Nanobody edits against Escherichia coli NapF

The target is ferredoxin-type protein NapF from Escherichia coli O157:H7.

Target sequence: MKIDASRRGILTGRWRKASNGIRPPWSGDESHFLTHCTRCDACINACENNILQRGAGGYPSVNFKNNECSFCYACAQACPESLFSPRHTRAWDLQFTIGDACLAYQSVECRRCQDSCEPMAIIFRPTLSGIYQPQLNSQLCNGCGACAASCPVSAITAEYLHAH

Starting nanobody, numbered sequentially along the chain: EVQLVESGGGLVQPGGSLRLSCAASGRTFDILLMAWYRQAPGKGRELVAGIRNDGYTRYADSVKGRFTISRDNAKNTLYLQMNSLRPEDTAVYYCAAVSADDAARRRRGGSPFAYWGQGTLVTVSS

The two are predicted to dock like this:
């Protein structure tokens, strides 16, 4: 077996894999964050909602599977390198997509994402066929991830609105 | 840059009705969502009803069928018609709003609403 080429690729791949994840809120420029983050886990441990985890490359990554961001700023305050933007600035610019696994697209009654959305950014509207489907208004969305956390089939995914 | 002033609160007997008003002034043309919240003594603030600029409404389960939220965009006024009032509806009622210009601030956390009124007291007691 020859694993050395794999390990060299793993080191190179850490940068590429890390750039595909979602950083904690207020992380700012992706390249700057990844260059200066010491991967100490302080922000992960500070998150009271436990949505931060060690992701690809050992960098902090957001996982909305079980909970939402409360925008408490604890992750930013915990960082010993002071990499995070001030609290009054934009936390992140996330876009949520409701994918094909959505139960409503399969005519199964489900309104969990609408019910969990405090800013009323997700509502169900009839389509041309009469089937009600969820629609998300990005202007009202605060990026908290509650909809993804509430989805019983994990049909809702997050990504940055712009290339990061 | 948006100011909200509530009115219409007062004392009413159980089973009675009240209509609350919230006048919005300032730069009101981009308001995307307005809502009524209430806070009973010793309790946290809770959503009562919300209305989007496209007319979509949402109600807390405790008020469905009794309360109706509406909005007059020409007058920049939000209303809450409260029927079949109960003693547990006793609270200070607050008007809240968010505009398109405040969209970026929603990402900083906390409530989605950027603007709040001072509140109007509703007391339901015999």
């Amino acid at each position: 077996m020859k694993i050395d080429a794999s390990r060299r690729g793993i080191l190179t791949g850490r940068w590429r894999k890390a750039s595909n994840g979602i950083r904690p809120p207020w992380s700012g420029d992706e390249s700057h964050f990844l260059t200066h983050c010491t991967r100490c886990d302080a922000c992960i441990n500070a998150c009271e909602n436990n949505i931060l985890q060690r992701g690809a490359g050992g960098y902090p990554s957001v996982n909305f599977k079980n909970n939402e961001c409360s925008f408490c700023y604890a992750c930013a305050q915990a960082c010993p390198e002071s990499l995070f933007s001030p609290r009054h600035t934009r936390a992140w610019d996330l876009q949520f997509t409701i994918g094909d696994a959505c139960l409503a697209y399969q005519s199964v009654e489900c309104r969990r994402c609408q019910d969990s959305c405090e800013p009323m950014a997700i509502i169900f509207r009839p389509t041309l066929s009469g089937i009600y489907q969820p629609q998300l208004n990005s202007q009202l969305c605060n990026g908290c991830g509650a909809c993804a956390a509430s989805c019983p089939v994990s049909a809702i995914t997050a990504e940055y609105l712009h290339a990061h | 840059e948006v100011q909200l002033v509530e009115s219409g609160g007062g004392l009413v007997q159980p089973g009675g009705s009240l209509r609350l008003s919230c006048a919005a002034s300032g730069r009101t043309f981009d308001i995307l969502l307005m809502a009524w919240y209430r806070q009973a003594p010793g309790k946290g603030r809770e959503l009562v009803a919300g209305i989007r600029n496209d007319g979509y409404t949402r109600y807390a389960d405790s008020v469905k069928g009794r309360f109706t939220i509406s909005r007059d965009n020409a007058k920049n006024t939000l209303y809450l018609q409260m029927n079949s009032l109960r003693p547990e509806d006793t609270a200070v009622y607050y008007c809240a709003a968010v505009s398109a210009d405040d969209a970026a601030r929603r990402r900083r956390g906390g409530s989605p609403f950027a603007y709040w009124g001072q509140g109007t007291l509703v007391t339901v007691s015999s």

All structures and outcomes here are computed predictions, with no binding measurements behind them.

1. The first round is Leu32Ile in the binder's CDR1, where the leucine rests against target Gln139 and Leu140. No effect on affinity is expected, so the starting design remains the current lead. Isoleucine keeps the Leu140 contact and gives up Gln139, which suggests that an aliphatic side chain beside the target's leucine is the useful part.

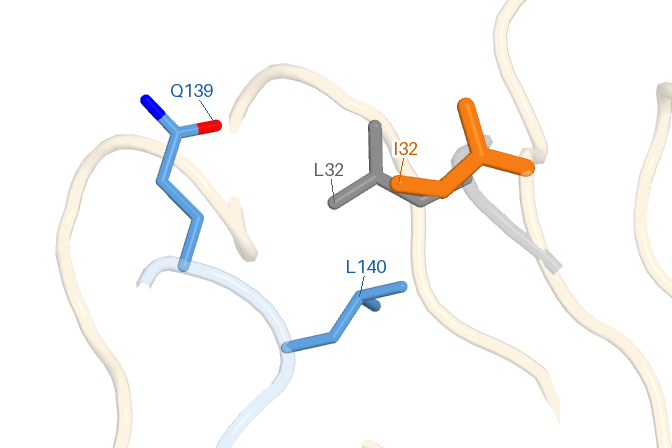
Leu32Ile, with the old side chain in gray, the new one in orange, and target Gln139 and Leu140 in blue. In every panel, a dashed line is a polar contact in that particular model; a bond that most other predictions lack is treated as absent in the text.

2. Tyr56Phe removes the hydroxyl from a CDR2 tyrosine that hydrogen-bonds to target Gln114 and lies against Met120 and Ile123. Predicted binding remains comparable, and the edit is not kept. The ring retains both hydrophobic partners, while the pose shifts and the CDR3 backbone bonds to target Arg90 and Ala91. The hydroxyl looks dispensable.

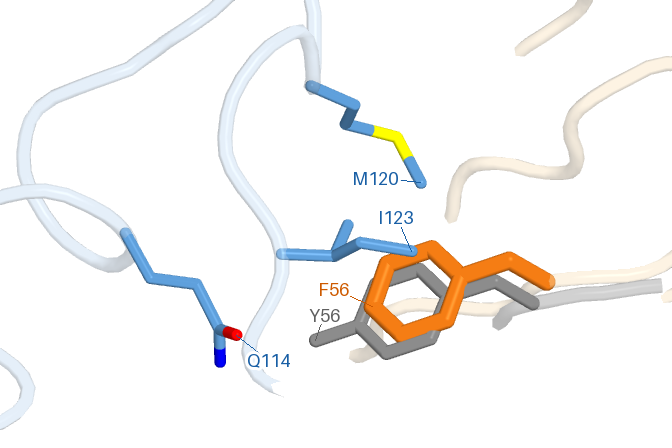
Tyr56Phe with target Gln114, Met120 and Ile123.

3. Leu32Phe puts an aromatic ring where the leucine meets target Gln139 and Leu140. This variant is predicted to associate less readily than the current lead and is dropped. Phenylalanine still reaches Leu140, but binder Asp54 loses its salt bridge to target Arg125, and binder Arg52 leaves target Ile123. The extra bulk may disturb how neighbouring CDR2 sits.

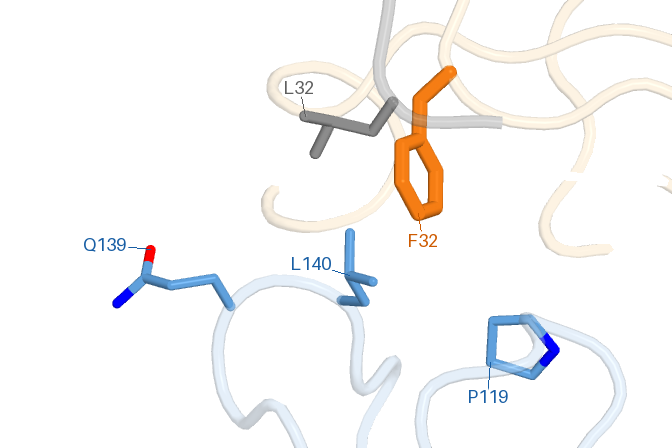
Leu32Phe beside target Pro119, Gln139 and Leu140.

4. Ile51Tyr changes a CDR2 residue that only grazes target Met120. The edit is predicted to favor complex formation and joins the current lead. Tyrosine is just as marginal a neighbour of Met120, so the contacts do not explain the gain. It might support the loop from within the binder, but that is a guess.

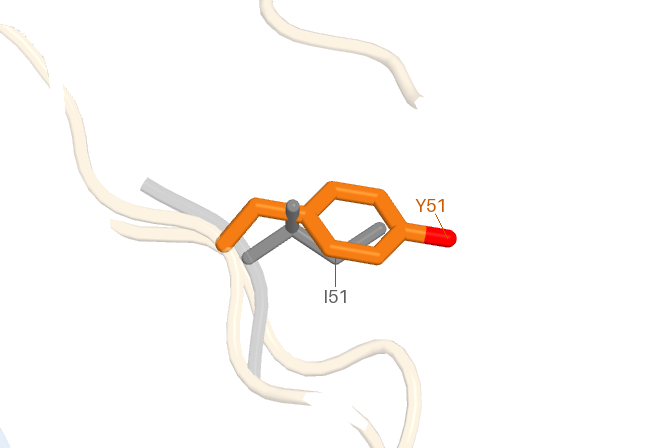
Ile51Tyr, with no target residue near enough to draw.

5. Tyr56Phe returns, now alongside Tyr51. In this background Tyr56 contacts target Met120 and Ile123 without bonding to Gln114. The expected effect on affinity is negligible, and tyrosine stays. Phenylalanine touches all three residues, while binder Arg58 gains contact with target Asp115 and loses a bond to the Gln114 backbone. These and other small exchanges may cancel out.

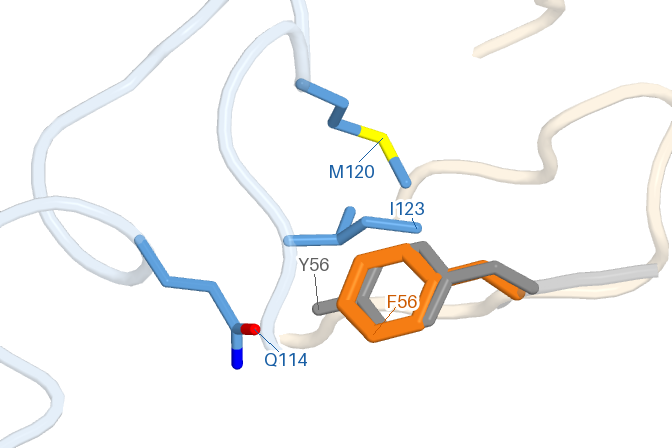
Tyr56Phe against target Gln114, Met120 and Ile123.

6. Ser111Pro alters a CDR3 serine in faint contact with target Asn142. Modelled binding improves, and the current lead now carries Ile51Tyr/Ser111Pro. Proline itself only brushes target Phe71 and Asn142, but binder Arg108 now meets target Cys141, and binder Gly109 pairs its backbone with that of target Ala91. Proline restricts backbone rotation, so it plausibly holds the loop in a shape that suits this surface.

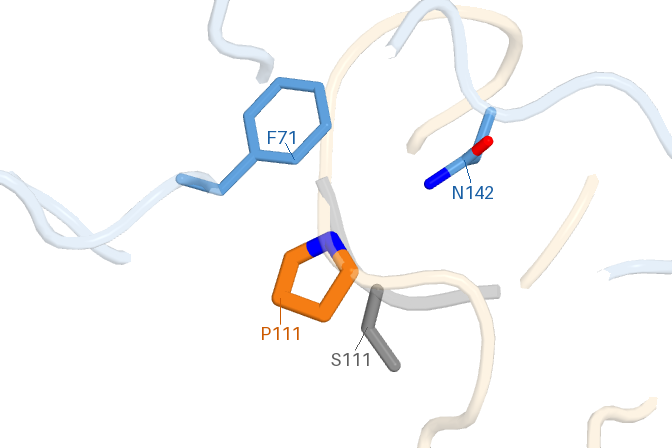
Ser111Pro near target Phe71 and Asn142.

7. Arg106Thr shortens a CDR3 arginine that scarcely reaches target Arg90. The variant is expected to associate as readily as the current lead and is not adopted. Threonine makes only glancing contact with target Asn142, while binder Arg107 settles against target Ser138 and Gln139. In this background the long side chain at 106 seems to contribute little.

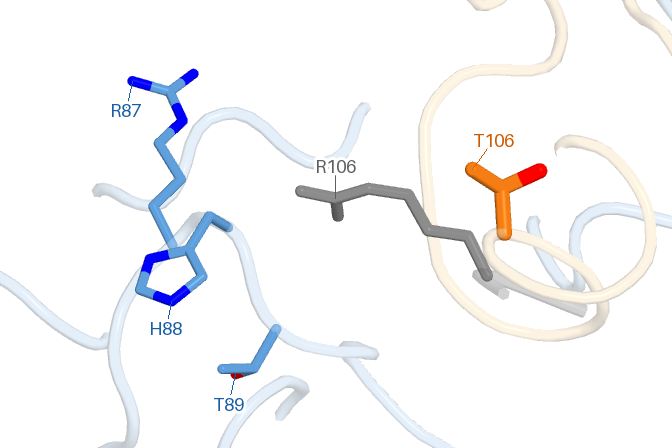
Arg106Thr with target Arg87, His88 and Thr89.

8. Arg107Ile removes a CDR3 positive charge lying close to another, target Arg90. The prediction is that this disfavors complex formation, so arginine stays. Isoleucine lies against target His88 and Thr89, and binder Gly109 loses its backbone hydrogen bonds to target Ala91 and Asn142. Any relief from charge repulsion is apparently outweighed by the rearrangement of the loop.

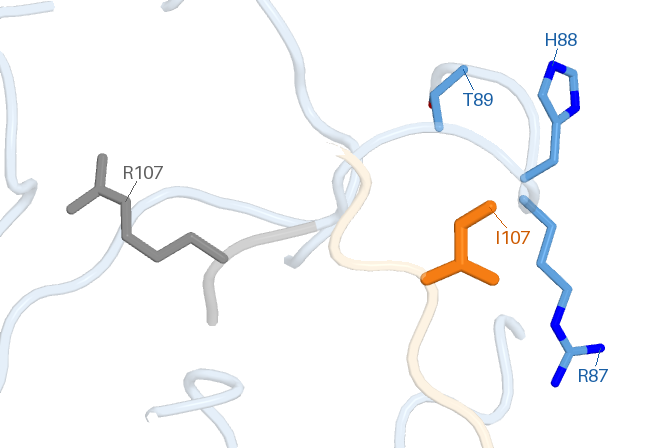
Arg107Ile near target Arg87, His88 and Thr89, with the old binder laid onto the new pose.

9. Gly109Ile adds a branched side chain where the CDR3 backbone hydrogen-bonds to the backbones of target Ala91 and Asn142. The predicted effect on affinity is detrimental, and the edit is discarded. Isoleucine contacts target Thr89 instead, and binder Gly110 also loses its backbone pairing with Asn142. Glycine probably permits a close approach or a backbone bend that isoleucine cannot match.

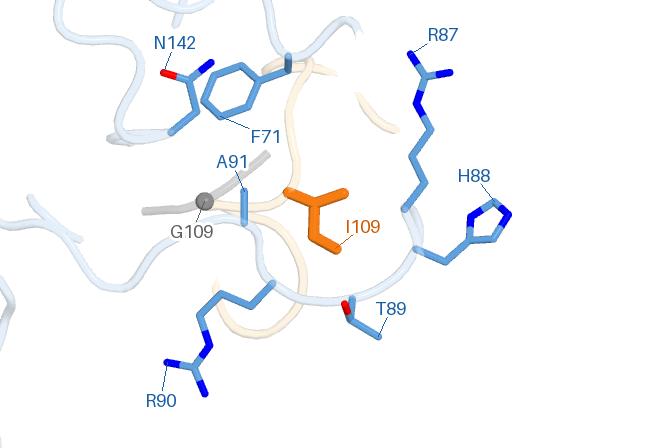
Gly109Ile among target residues including Thr89, Ala91 and Asn142.

10. Gly110Leu changes the next glycine, whose backbone hydrogen-bonds to target Asn142. Computed binding deteriorates sharply, so glycine is retained. Leucine finds no lasting partner and the pose shifts, breaking the hydrogen bonds from binder Tyr37 to target Glu118 and from binder Arg58 to target Cys117. There seems to be no room for a large side chain here without unsettling distant parts of the interface.

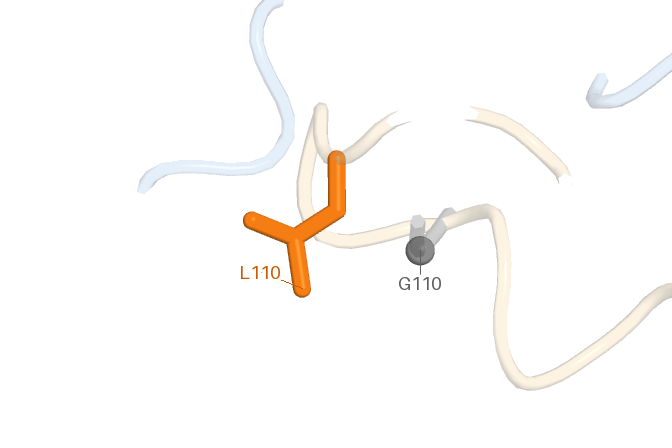
Gly110Leu, with the old binder laid onto the new pose and no target residue close enough to show.

11. Phe113Tyr adds a hydroxyl to a CDR3 ring that just skims target Glu118. The variant is modelled as associating less readily than the current lead and is set aside. Tyrosine bonds to the Glu118 backbone and contacts target Pro119, but binder Arg108 and Gly109 lose their links to target Cys141 and Ala91, respectively. The new bond may come at the expense of the loop's overall fit.

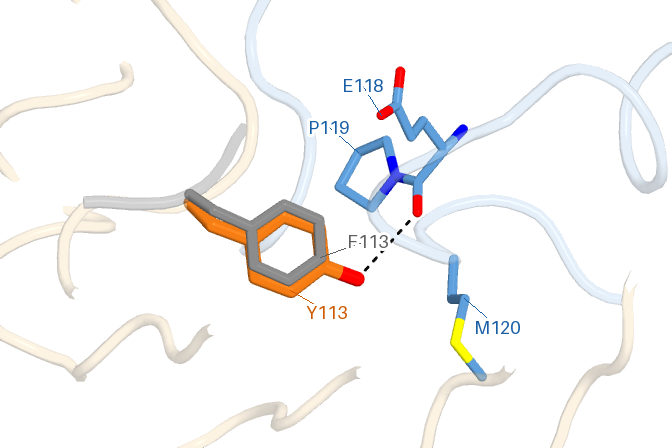
Phe113Tyr beside target Glu118, Pro119 and Met120.

12. Tyr56Phe is tried on the Ile51Tyr/Ser111Pro background, where the tyrosine sits against target Met120 and Ile123. Here it is predicted to favor complex formation, and it enters the current lead. Phenylalanine adds contact with target Gln114, and binder Arg58 both touches target Asp115 and bonds to its backbone. Similar packing brought no gain in round 5, so the benefit may depend on that added bond or on the CDR3 shape with Pro111.

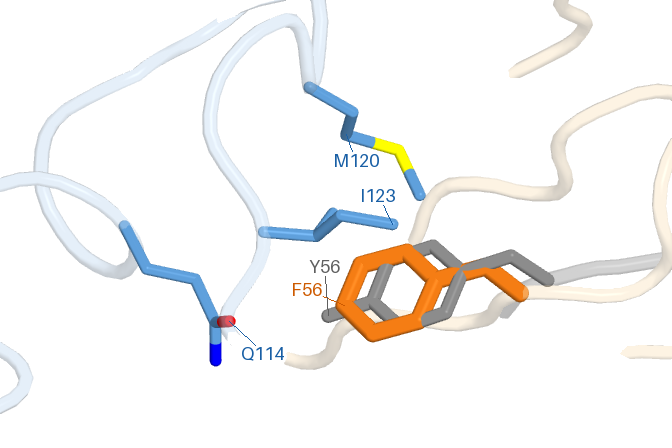
Tyr56Phe alongside target Gln114, Met120 and Ile123.

13. Arg106Leu replaces an arginine that, in the current lead, hydrogen-bonds to the backbones of target Leu140 and Cys141 and leans on Asn142. The expected effect on affinity is detrimental, so the edit is dropped. Leucine hardly reaches Cys141 and Asn142, and its side chain cannot donate hydrogen bonds. Threonine was probably tolerated in round 7 because the arginine was not yet making those bonds.

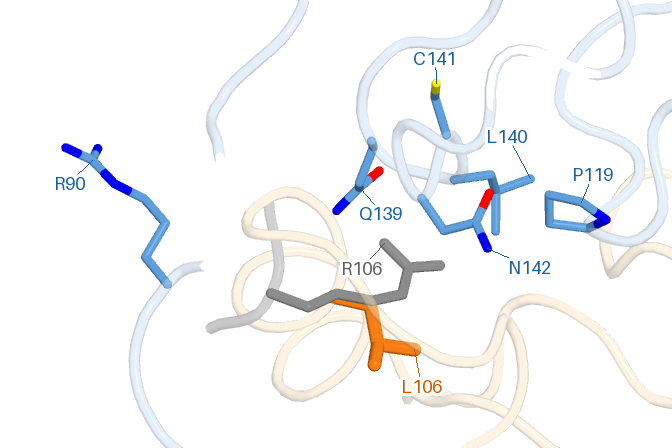
Arg106Leu with target residues including Leu140, Cys141 and Asn142.

14. Arg108His changes a CDR3 arginine that forms a salt bridge with target Asp93, lies along Leu94 and Cys141, and bonds to the Ser138 backbone. Predicted binding deteriorates, and arginine stays. Histidine makes its own hydrogen bonds along target Arg90 to Asp93, but the salt bridge goes, and binder Tyr37 loses target Glu118. A shorter, mostly neutral side chain presumably cannot replace arginine's reach and charge.

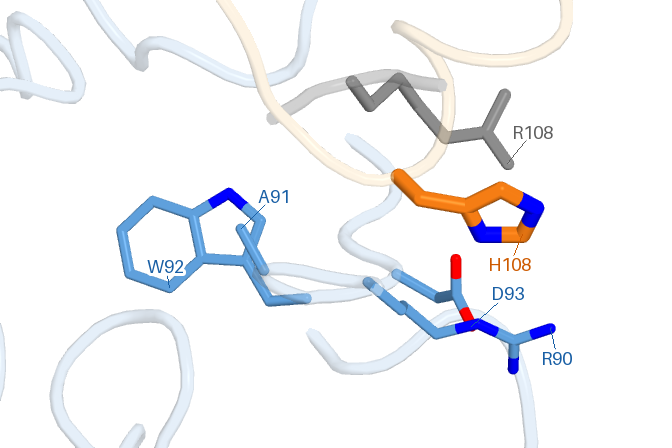
Arg108His with target Arg90, Ala91, Trp92 and Asp93, the old binder overlaid on the new pose.

15. Arg105Lys keeps the positive charge at a CDR3 position with only slight contact to target Arg90. The variant is predicted to associate about as readily as the current lead, which stands. Lysine is equally peripheral, although binder Arg108 picks up hydrogen bonds to target Trp92 and Leu94. Either basic residue appears to serve here.

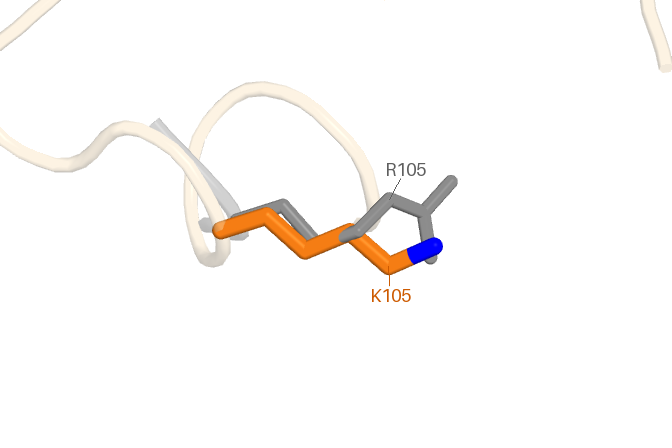
Arg105Lys, with no target residue within drawing distance.

16. Asp54Gln neutralizes and lengthens the CDR2 residue that forms a salt bridge with target Arg125. This is predicted to strongly disfavor complex formation and is not kept. No reliable bound arrangement emerges, so there are no new contacts to interpret. Binder Arg52 also lies near Arg125, and the aspartate may both attract the target and offset the repulsion between those arginines.

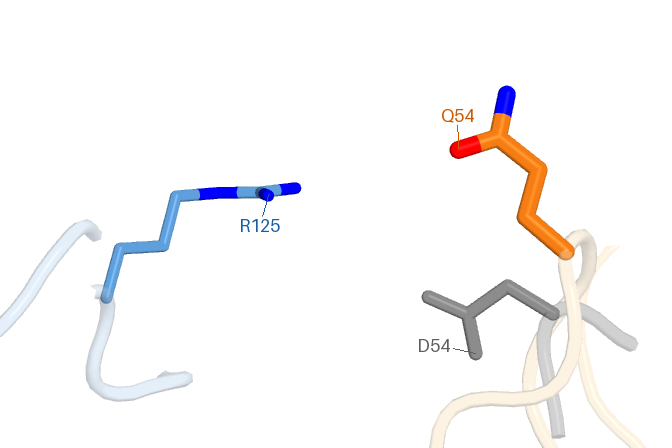
Asp54Gln with target Arg125.

17. Phe113Tyr is repeated with Phe56 in place, the original ring again making little contact with target Glu118. The computed effect on affinity is detrimental, and phenylalanine stays. Tyrosine bonds to the Glu118 backbone as before, while binder Arg107 moves from target Arg90 to Ser138. The contacts give no clear cause, but in neither background does the extra hydrogen bond bring a net benefit.

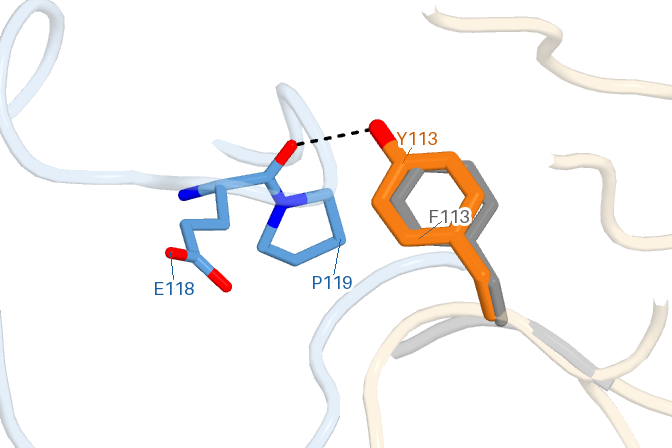
Phe113Tyr near target Glu118 and Pro119.

18. Leu32His puts a polar ring in place of the CDR1 leucine that contacts target Gln139 and Leu140. Modelled binding deteriorates greatly, and the edit is discarded. Histidine keeps only a trace of contact with Leu140, and binder Arg106 loses its hold on target Leu140, Cys141 and Asn142. Together with the isoleucine and phenylalanine results, this suggests a preference for a medium-sized aliphatic side chain.

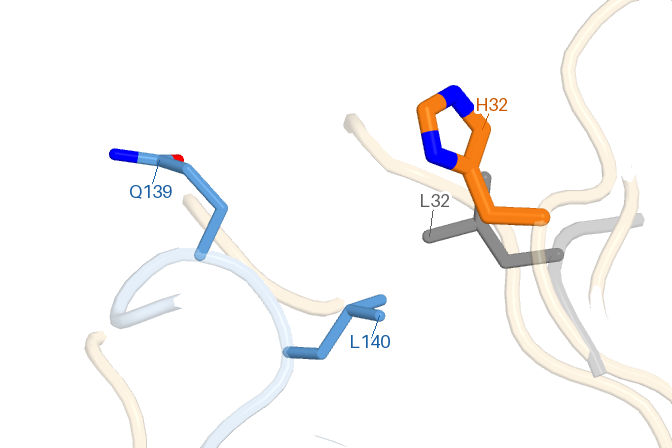
Leu32His beside target Gln139 and Leu140.

19. Pro111Tyr replaces the CDR3 proline, which by now rests against target Phe71. The variant is expected to associate far less readily than the current lead, so proline stays. Tyrosine makes no stable target contact, and binder Arg58 and Arg106 lose their bonds to the backbones of target Asp115 and Leu140, respectively. Since proline outperforms both serine and tyrosine, its compact, constrained shape is the likely advantage.

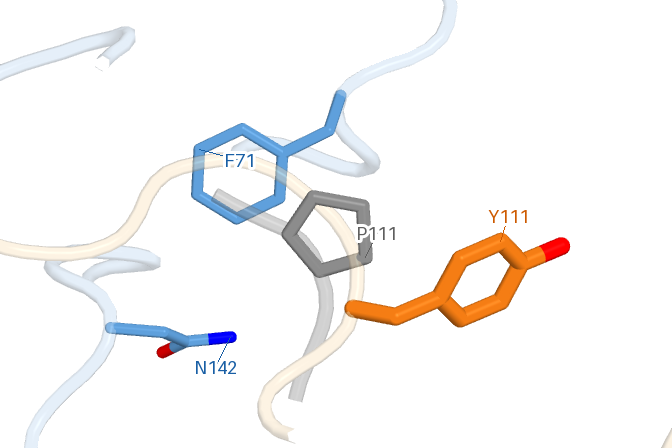
Pro111Tyr with target Phe71 and Asn142.

The best design overall is Ile51Tyr/Tyr56Phe/Ser111Pro, reached in round 12. It is predicted to bind far better than the starting nanobody, and its interface is modelled with confidence.

Final sequence: EVQLVESGGGLVQPGGSLRLSCAASGRTFDILLMAWYRQAPGKGRELVAGYRNDGFTRYADSVKGRFTISRDNAKNTLYLQMNSLRPEDTAVYYCAAVSADDAARRRRGGPPFAYWGQGTLVTVSS

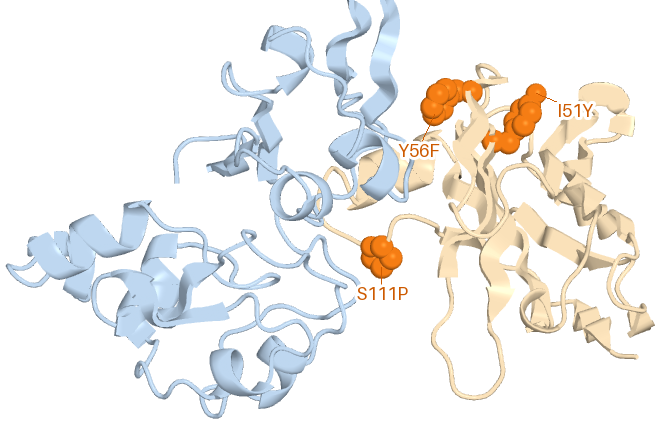
The whole final complex, with the target in pale blue, the binder in pale orange, and side chains that differ from the start as orange spheres.

Against NapF, the predictions favor hydrophobic cover for target Pro119, Met120, Ile123 and Leu140. On the binder, that means leucine or isoleucine at 32 and an aromatic ring at 56, preferably phenylalanine once Tyr51 and Pro111 are present. They also strongly favor keeping acidic Asp54 opposite target Arg125. Tyrosine is preferred at 51 despite having almost no contact. Binder Leu33, Arg52, Arg58, Pro112 and framework Tyr37 add packing or hydrogen bonds, though none was edited.

In CDR3, the predictions favor a loop that lays its backbone against target Ala91 and Asn142, with glycines at 109 and 110 and proline at 111. Long, basic hydrogen-bond donors suit 106 and 108 in the final design, where arginines reach the target backbone and Asp93. Arginine is also preferred to isoleucine at 107, while 105 accepts lysine.

The changes most disfavored in the predictions are glutamine at 54, histidine at 32, leucine at 110 and tyrosine at 111. Extra bulk at 32 or 109 and a hydroxyl at 113 also lower predicted binding. An added hydrogen bond or a removed like charge is therefore best judged by what happens across the whole interface.